Binder variants against a bacterial superoxide dismutase

Target, bacterial superoxide dismutase: MLAVLALAIATPKTFAHCQVPCGIYGDDQRFAAMLEDVKTIRKATTQINLLAKDGSNANQLVRWVLTKEQHADKISETIHYYFLAQRIKEANPKYTQLLVAAHRIIVAAMKTKQAADPASVEVLQQRVVEFQKLYHEATAHKH

Starting minibinder: GEEEEEEEERAYEAYKEEFIENALEMAKEVYKNMARRMKEEGEYSEEAFQRRKRNFKEGVRRSVAEELEAQRARQAQ

Predicted structure:
């Protein structure tokens, strides 16, 4: 039972020091999560439109609308509280471009909440991918 | 205090109404499909269509209220 005591004393501090740069993995985790949110929004949009053709189930329609709104909000929260608040630095040479790209994601996410429009979801994906590319270019210059 | 709780409740009610409006907007395609199918099946009358439309709209409002209240309750717990 010595392993339990060692785990309780040392593991939290060792784990907190990350064996790789936490910023790099944190960034990529957030991009992957936002792209998964886009996939969920796309599925919800498809299901809303199928349910609209069928016309039989208000409860399921509402559940997909709620799912779509929740995942669009998760993207906006990631942009606000992770990228804008913590990762986009004023000293970055592409600072203004990064702010604009980040804001375009927020606007596109909001538009996916307003209608079950497949085109709005594809715009949102495009904005996320454009921001991801710009962000990686902006952080690659650190090396 | 009491003013903060009242403002939070007003914000929640405003959010709920906005969500209902969005859901009802998305439901407009349901009414088009409903009328089309009723005509194809020989069941169409304006009265029957308006009754089914009203029932569906009320179902949407009820479903939104239930889902948002359940979500609010989970977040408070």
């Amino acid at each position: 039972m010595l392993a339990v005591l060692a785990l309780a004393i040392a593991t939290p501090k060792t784990f907190a020091h990350c064996q790789v740069p936490c910023g790099i993995y944190g960034d990529d985790q957030r991009f992957a999560a936002m792209l998964e949110d886009v996939k969920t929004i796309r599925k919800a949009t498809t299901q809303i439109n199928l349910l609209a053709k069928d016309g039989s189930n208000a409860n399921q329609l509402v559940r997909w609308v709620l799912t779509k709104e929740q995942h669009a909000d998760k993207i906006s929260e990631t942009i606000h509280y992770y990228f804008l608040a913590q990762r986009i630095k004023e000293a970055n040479p592409k600072y203004t471009q990064l702010l604009v790209a980040a804001h375009r994601i927020i606007v596109a996410a909001m538009k996916t909440k307003q209608a079950a429009d497949p085109a709005s979801v594809e715009v949102l994906q495009q904005r996320v991918v454009e921001f991801q590319k710009l962000y990686h270019e902006a952080t690659a210059h650190k090396h | 205090g009491e003013e903060e709780e009242e403002e939070e409740e007003r914000a929640y009610e405003a959010y709920k109404e906005e969500f209902i409006e969005n859901a009802l907007e998305m439901a407009k395609e349901v009414y088009k499909n409903m009328a089309r199918r009723m005509k194809e099946e020989g069941e169409y009358s304006e009265e029957a269509f308006q009754r089914r439309k009203r029932n569906f709209k009320e179902g949407v409002r009820r479903s939104v209220a239930e889902e948002l209240e359940a979500q609010r309750a989970r977040q408070a717990q």

All structures and outcomes here are computed predictions, and none has been tested by experiment.

1. Glu67Ala, in the binder's second helix, is predicted to bind worse than the starting design. Glu67 forms a salt bridge with target Arg63 and packs against target Leu66. Alanine offers neither the charge nor the reach, which may matter in this background, although the mutant cannot be placed reliably on the target.

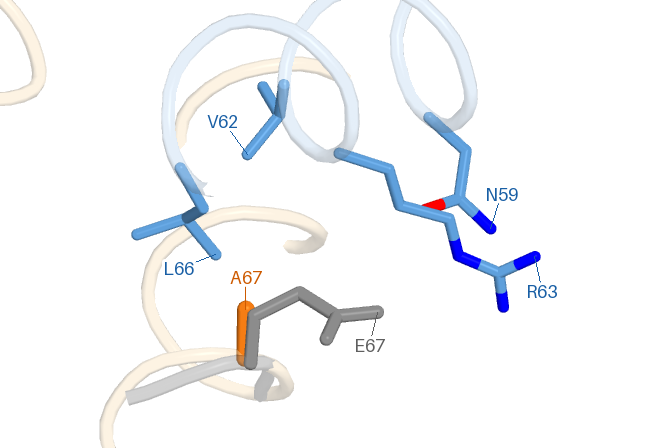
Glu67Ala near target Arg63 and Leu66, with the old side chain in gray, the new one in orange and target residues in blue. The close-ups each come from a single predicted structure, whose polar contacts are dashed; the text goes by what most predictions agree on, which may be fewer bonds.

2. Combining Asn33Gln, Gly59Trp, Val60Trp and Gln71Leu has a strongly negative predicted effect. Originally, Asn33 hydrogen-bonds to the backbone of target Ala52, Val60 rests on target Val62, and Gly59 and Gln71 only graze the surface. The mutant's binding mode is uncertain. Two adjacent tryptophans may crowd the interface, but no replacement is tested alone.

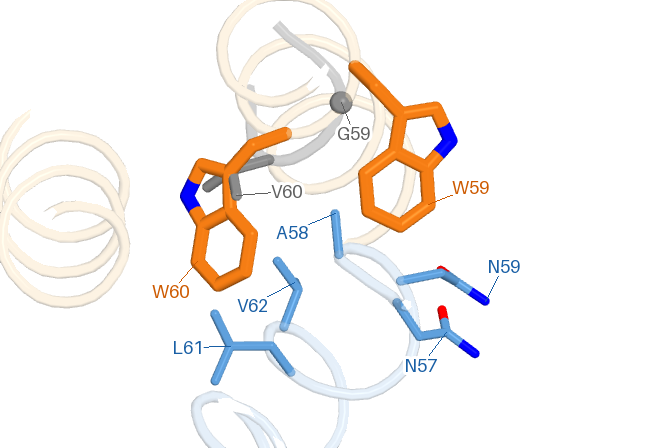
Val60Trp and Gly59Trp, overlaid on the earlier pose, near target Ala58, Leu61 and Val62.

3. Met26Asn, in the first helix, gives higher predicted affinity. Methionine packs against target Val65, Lys68, Gln114, Ala115 and Ala116. Asparagine keeps the valine and alanine contacts and adds hydrogen bonds to Lys68 and the backbone of Lys113 and Ala116. Its short amide probably suits the polar groups exposed where a target helix gives way to a loop. This mutant becomes the current lead.

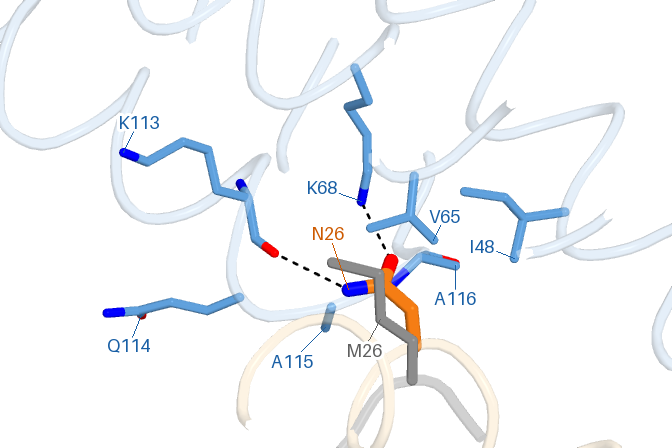
Met26Asn among target Val65, Lys68 and residues Lys113 to Ala116.

4. A mutant carrying Glu8Leu, Ala14Tyr, Asn33Tyr and Phe56Ile ranks far below the current lead and yields no dependable complex. Positions 8 and 14 have no lasting target contact in the lead, whereas Asn33 hydrogen-bonds to the backbone of target Ala52 and Phe56 lies against target Ala58. Disturbing the latter two is a plausible but unisolated cause.

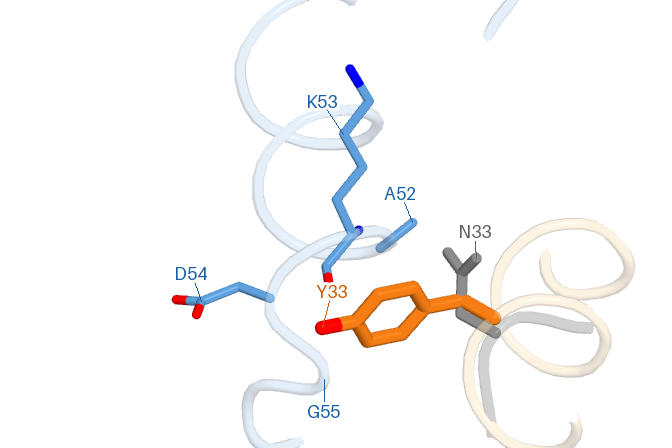
Asn33Tyr, overlaid on the earlier pose, beside target Ala52 to Gly55.

5. Glu18Arg is expected to help and is carried forward. Neither residue at this first-helix position contacts the target consistently. Elsewhere, binder Glu67 regains the salt bridge with target Arg63 seen in the starting design. Any benefit appears indirect, and the contacts do not show how it arises.

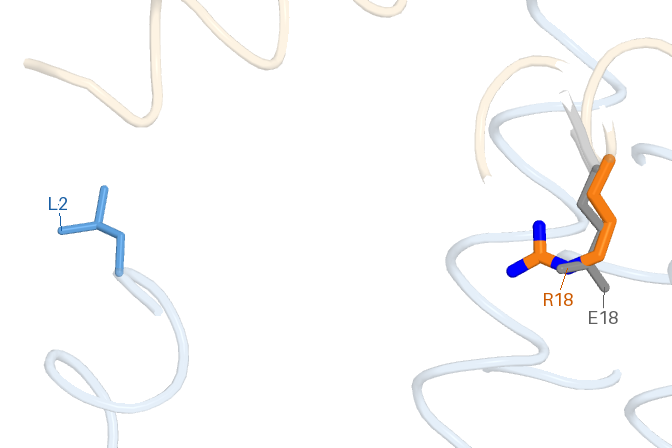
Glu18Arg, shown with target Leu2.

6. With Phe56Trp, in the second helix, the design is predicted to bind better. Phenylalanine packs only against target Ala58, while the larger indole also reaches Gly55 and Leu61, probably burying more nonpolar surface. On the first helix, Asn22 switches its hydrogen bond from target Glu69 to the Lys113 backbone, Asn33 gains contact with target Lys53, and Asn26 loses its packing against target Ala116. Trp56 joins Asn26 and Arg18 in the current lead.

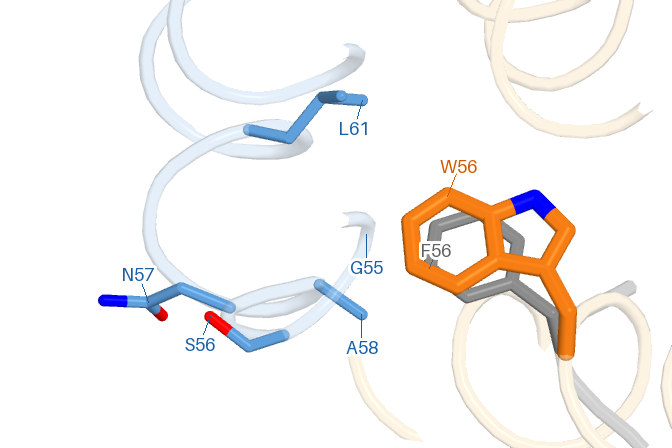
Phe56Trp beside target Gly55, Ala58 and Leu61.

7. Asn26Arg lowers predicted affinity sharply. Asn26 hydrogen-bonds to target Lys68 and the backbone of Lys113 and Ala116, whereas the mutant has no well-defined placement. Arginine is probably too long to reproduce those bonds, and it would bring positive charge close to Lys68.

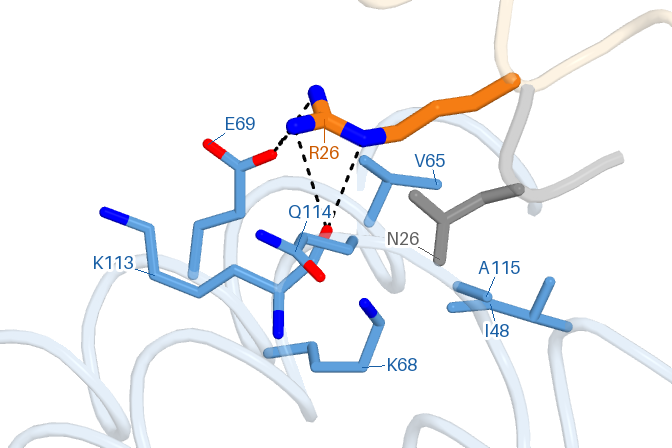
Asn26Arg near target Val65, Lys68 and Lys113.

8. The predicted effect of Arg18Val is negative. Valine, like arginine, makes no persistent target contact, though binder Asn22 moves its hydrogen bond from the target Lys113 backbone back to Glu69. Valine's poor helix propensity may contribute, but the contacts give no clear explanation.

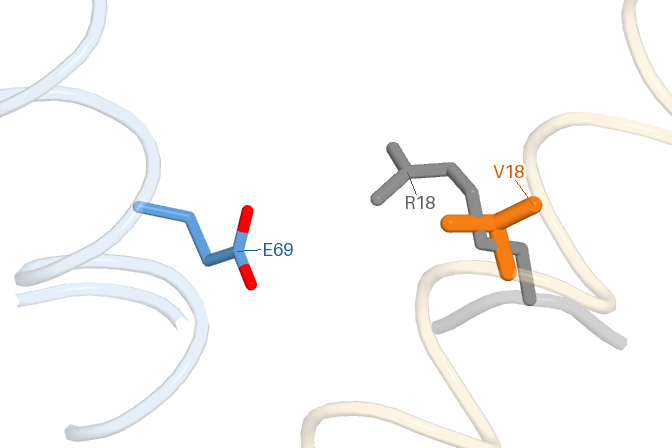
Arg18Val, shown with target Glu69.

9. Asn26Trp ranks much lower, and the model finds no reliable complex. The rigid indole is unlikely to fit between target Val65 and Ala115 or to replace the amide's hydrogen bonds. Taken with the methionine and arginine results, this suggests a site suited to a compact polar side chain.

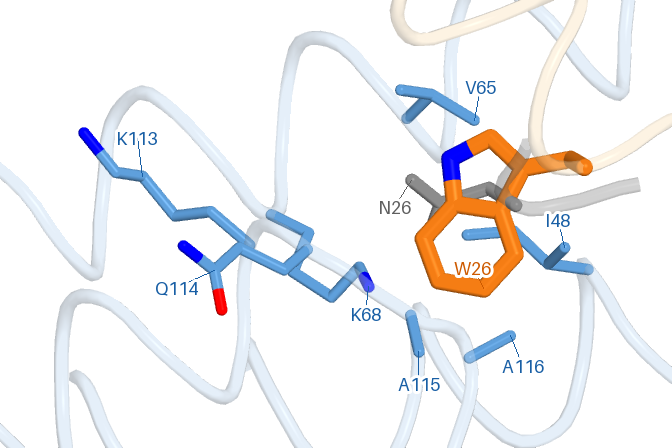
Asn26Trp, overlaid on the earlier pose, near target Val65, Lys68 and Ala115.

10. Glu67Asp is expected to hurt. Aspartate keeps the charge but is one methylene shorter, and it only brushes target Val62 and Arg63, losing the salt bridge and the Leu66 contact. Binder Asn22 also loses its bond to the target Lys113 backbone, while Asn26 regains packing against target Ala116. Charge alone does not reproduce glutamate's contacts, although their loss need not be the whole cause.

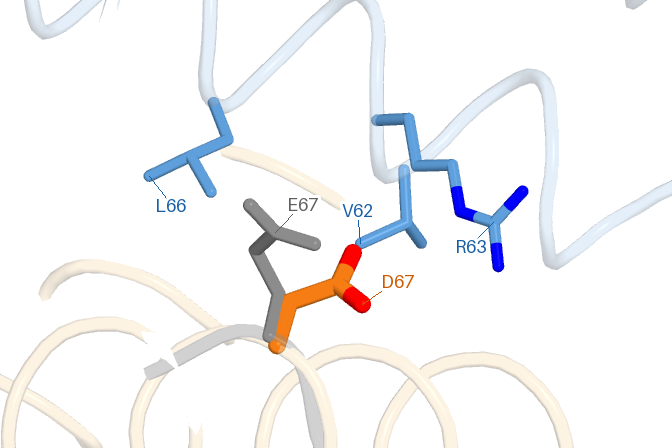
Glu67Asp near target Val62, Arg63 and Leu66.

11. Together, Arg18Gln, Arg37Gln, Ser63Asn and Gln71Met are predicted to bind much worse. Gln37 loses arginine's contact with target Asp54. Asn63 still packs against target Asn59 and Val62 and hydrogen-bonds to Asn59, but lacks serine's bond to that residue's backbone. Position 18 stays clear of the target and position 71 remains marginal. Binder Trp56 and Glu67 also lose contact with target Gly55 and Leu66, respectively, suggesting a wider shift that cannot be assigned to one replacement.

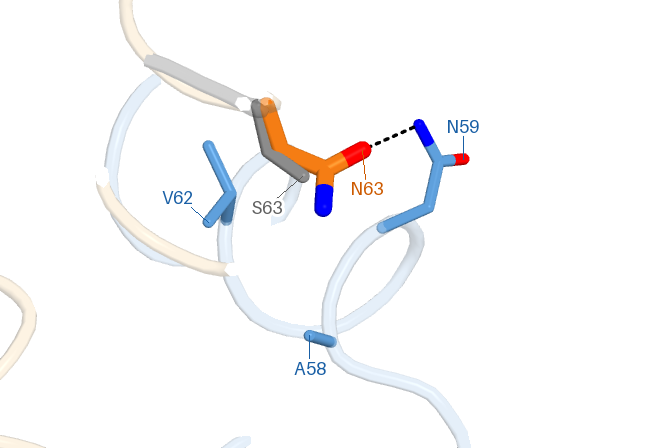
Ser63Asn beside target Ala58, Asn59 and Val62.

12. For Tyr15Trp, Asn22Leu, Glu66Tyr and Glu67Arg combined, predicted affinity is far lower. The new aromatic residues lose their predecessors' faint contacts. Leu22 trades the bond to the target Lys113 backbone for packing against Glu69 and Gln114. Arg67 hydrogen-bonds to target Asn59 and lies along Val62, Arg63 and Leu66, but it replaces a salt bridge with neighboring positive charges. That repulsion may outweigh the added contacts, though its role is not isolated.

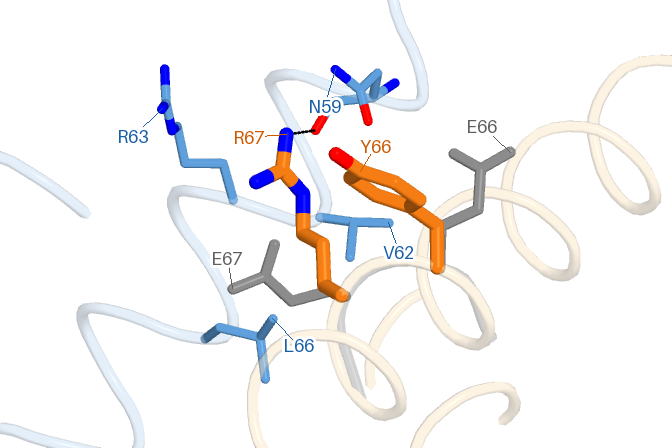
Glu67Arg and Glu66Tyr near target Asn59, Arg63 and Leu66.

13. Val60Thr has a large negative predicted effect. Both residues sit at the edge of contact with target Ala58 and Val62. Elsewhere, the binder loses the Asn22 bond to target Lys113 and the Trp56 contact with target Gly55, while gaining packing against target Ala116 and Leu66. A hydroxyl may be poorly tolerated in these nonpolar surroundings, but the direct contacts do not account for so large a drop.

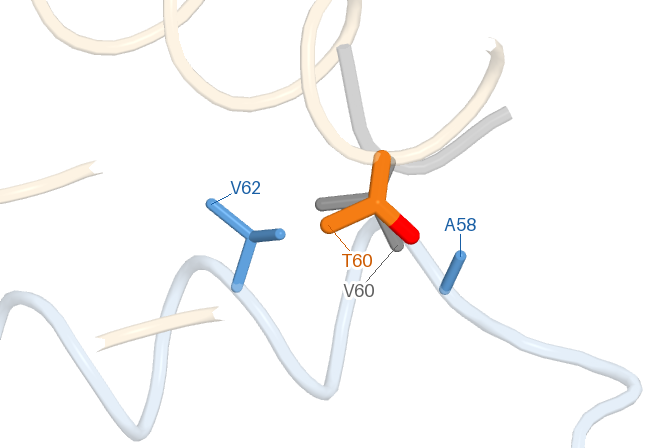
Val60Thr near target Ala58 and Val62.

14. Ser63Pro ranks well below the current lead, a large drop. Proline still packs against target Asn59 and Val62, but serine's hydrogen bonds to the Asn59 side chain and backbone disappear. Proline may also distort the second helix. Since the Asn63 mutant loses the backbone bond too, a small hydroxyl seems well matched to this spot.

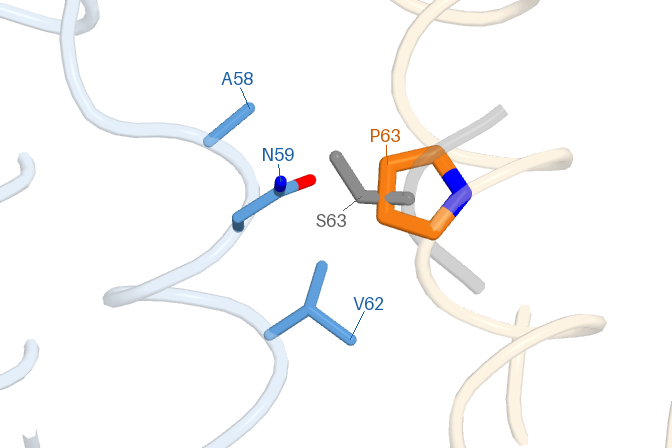
Ser63Pro beside target Asn59 and Val62.

15. Glu67Ala, now made in the current lead, leaves predicted affinity about the same and is not retained. The salt bridge to target Arg63 and the packing against Leu66 give way to a glancing contact with Val62. The contrast with mutant 1 suggests that Glu67 matters less once Asn26, Arg18 and Trp56 are present. It also means that losing these contacts cannot fully explain the aspartate result.

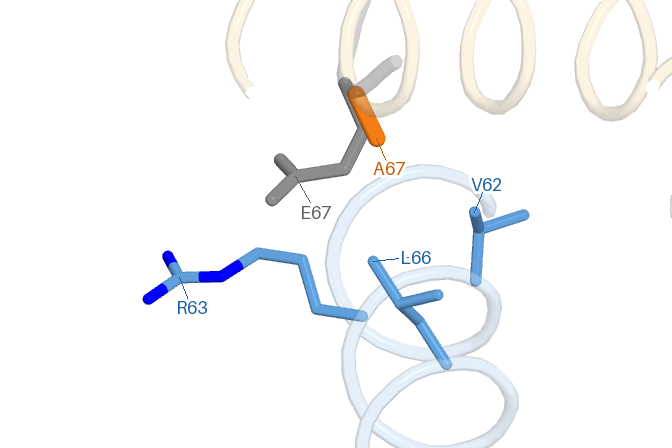
Glu67Ala near target Val62, Arg63 and Leu66.

16. The combination of Glu8Ala, Arg18Glu, Asn22Leu and Gly59Gln ranks higher and becomes the current lead. Leu22 gives up the hydrogen bond to the target Lys113 backbone and packs against Gln114. Positions 8 and 18 remain without stable contacts, and Gln59, like glycine, only skims target Ala58. Replacing glycine may stabilize the second helix, but no single change can be credited. Leu22 also appears in mutant 12, and the return to Glu18 shows that arginine is not required there.

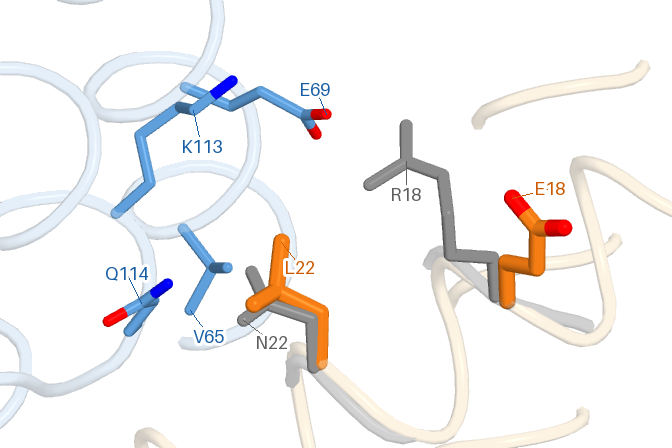
Asn22Leu and Arg18Glu, shown with target Glu69, Lys113 and Gln114.

17. Lys57Glu has an essentially neutral predicted effect and is not kept. Neither side chain engages the target from this second-helix position, which probably explains why the charge reversal is tolerated.

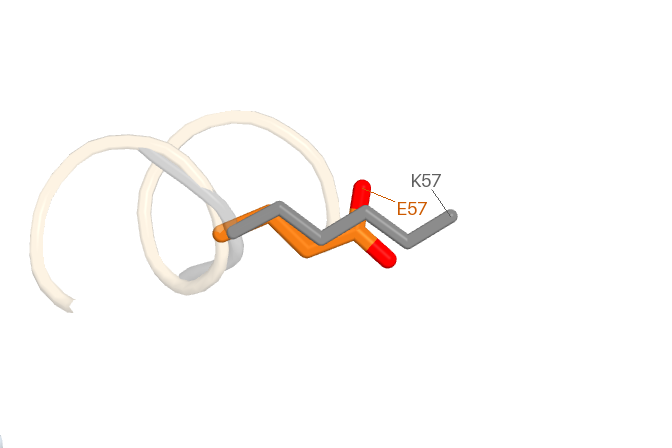
Lys57Glu, with no target residue close enough to be drawn.

18. Glu66His ranks about level with the current lead, which stays unchanged. Glutamate makes only a marginal contact with target Asn59 and histidine makes no regular one, so little appears to be at stake here.

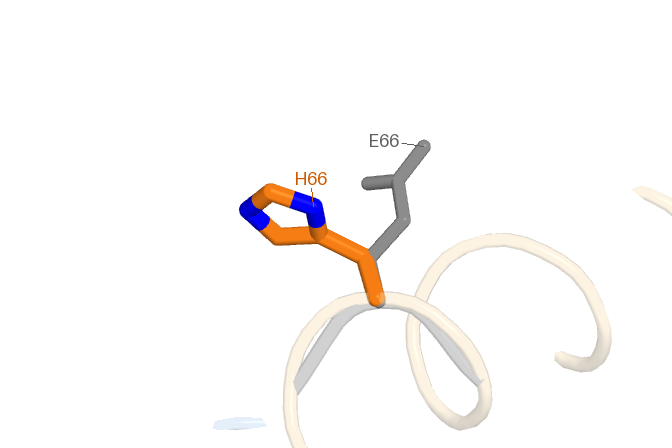
Glu66His, with no target residue near enough to show.

19. Leu22Arg, Glu25Ile, Asn26Gly and Gln59Met together are expected to hurt substantially. Arg22 leaves target Gln114 for a salt bridge with Glu69, Met59 packs against target Ala58, and position 25 remains peripheral. Gly26 loses all of asparagine's hydrogen bonds and packing, and binder Ser63 loses its bond to the target Asn59 backbone. The loss of Asn26 is the likeliest cause given the other results at that position, but it is not tested separately.

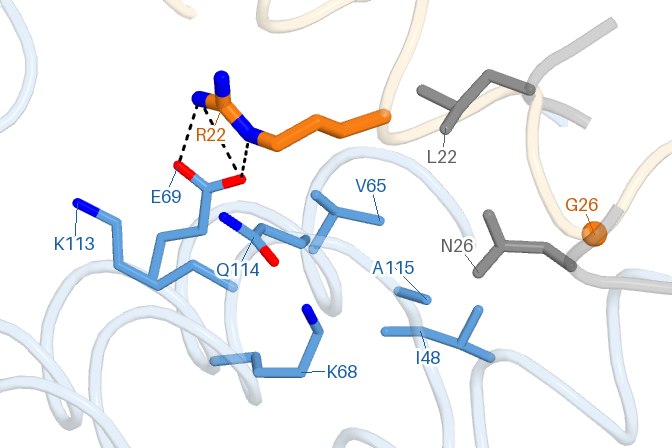
Asn26Gly and Leu22Arg near target Lys68, Glu69 and Gln114.

The best design is mutant 16, which differs from the start by Glu8Ala, Asn22Leu, Met26Asn, Phe56Trp and Gly59Gln. It is predicted to bind far better than the starting design, and its interface is modelled with confidence.

Final sequence: GEEEEEEAERAYEAYKEEFIELALENAKEVYKNMARRMKEEGEYSEEAFQRRKRNWKEQVRRSVAEELEAQRARQAQ

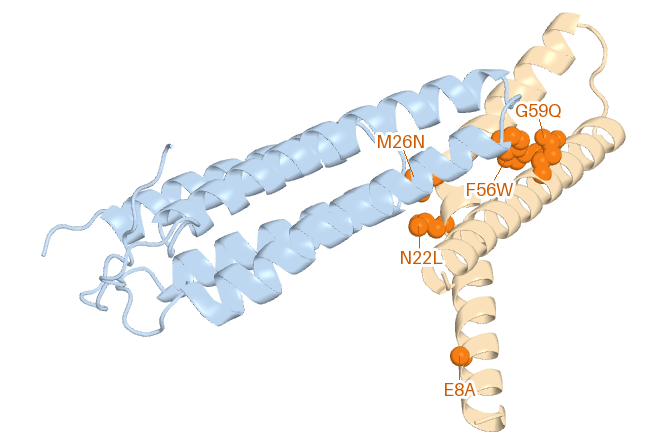
The final complex, with the target in pale blue, the binder in pale orange and side chains that differ from the start as orange spheres.

Against this target, the predictions favor two helices that cover the nonpolar surface around target Ala58, Leu61, Val62, Val65 and Leu66 and make hydrogen bonds at its edges. The best-supported choices are a compact amide at binder position 26, bonding to target Lys68 and the Lys113 and Ala116 backbone, and a large aromatic at 56, spanning target Gly55, Ala58 and Leu61. A small hydroxyl at 63, paired with target Asn59, and nonpolar valine at 60 are also favored.

Binder Phe19, Leu22, Ala27, Val30 and Val64 supply further packing, and Asn33 and Arg37 bond to the backbone of target Ala52 and Lys53, though none is tested alone. Glutamate suits position 67, where it packs against target Arg63 and Leu66 in the final design, but its salt bridge appears dispensable. Positions 57 and 66 tolerate the replacements tried. The predictions disfavor bulky residues at 26, threonine at 60, proline at 63, aspartate at 67 and valine at 18, and, less certainly, glycine at 26, arginine at 67 and paired tryptophans at 59 and 60.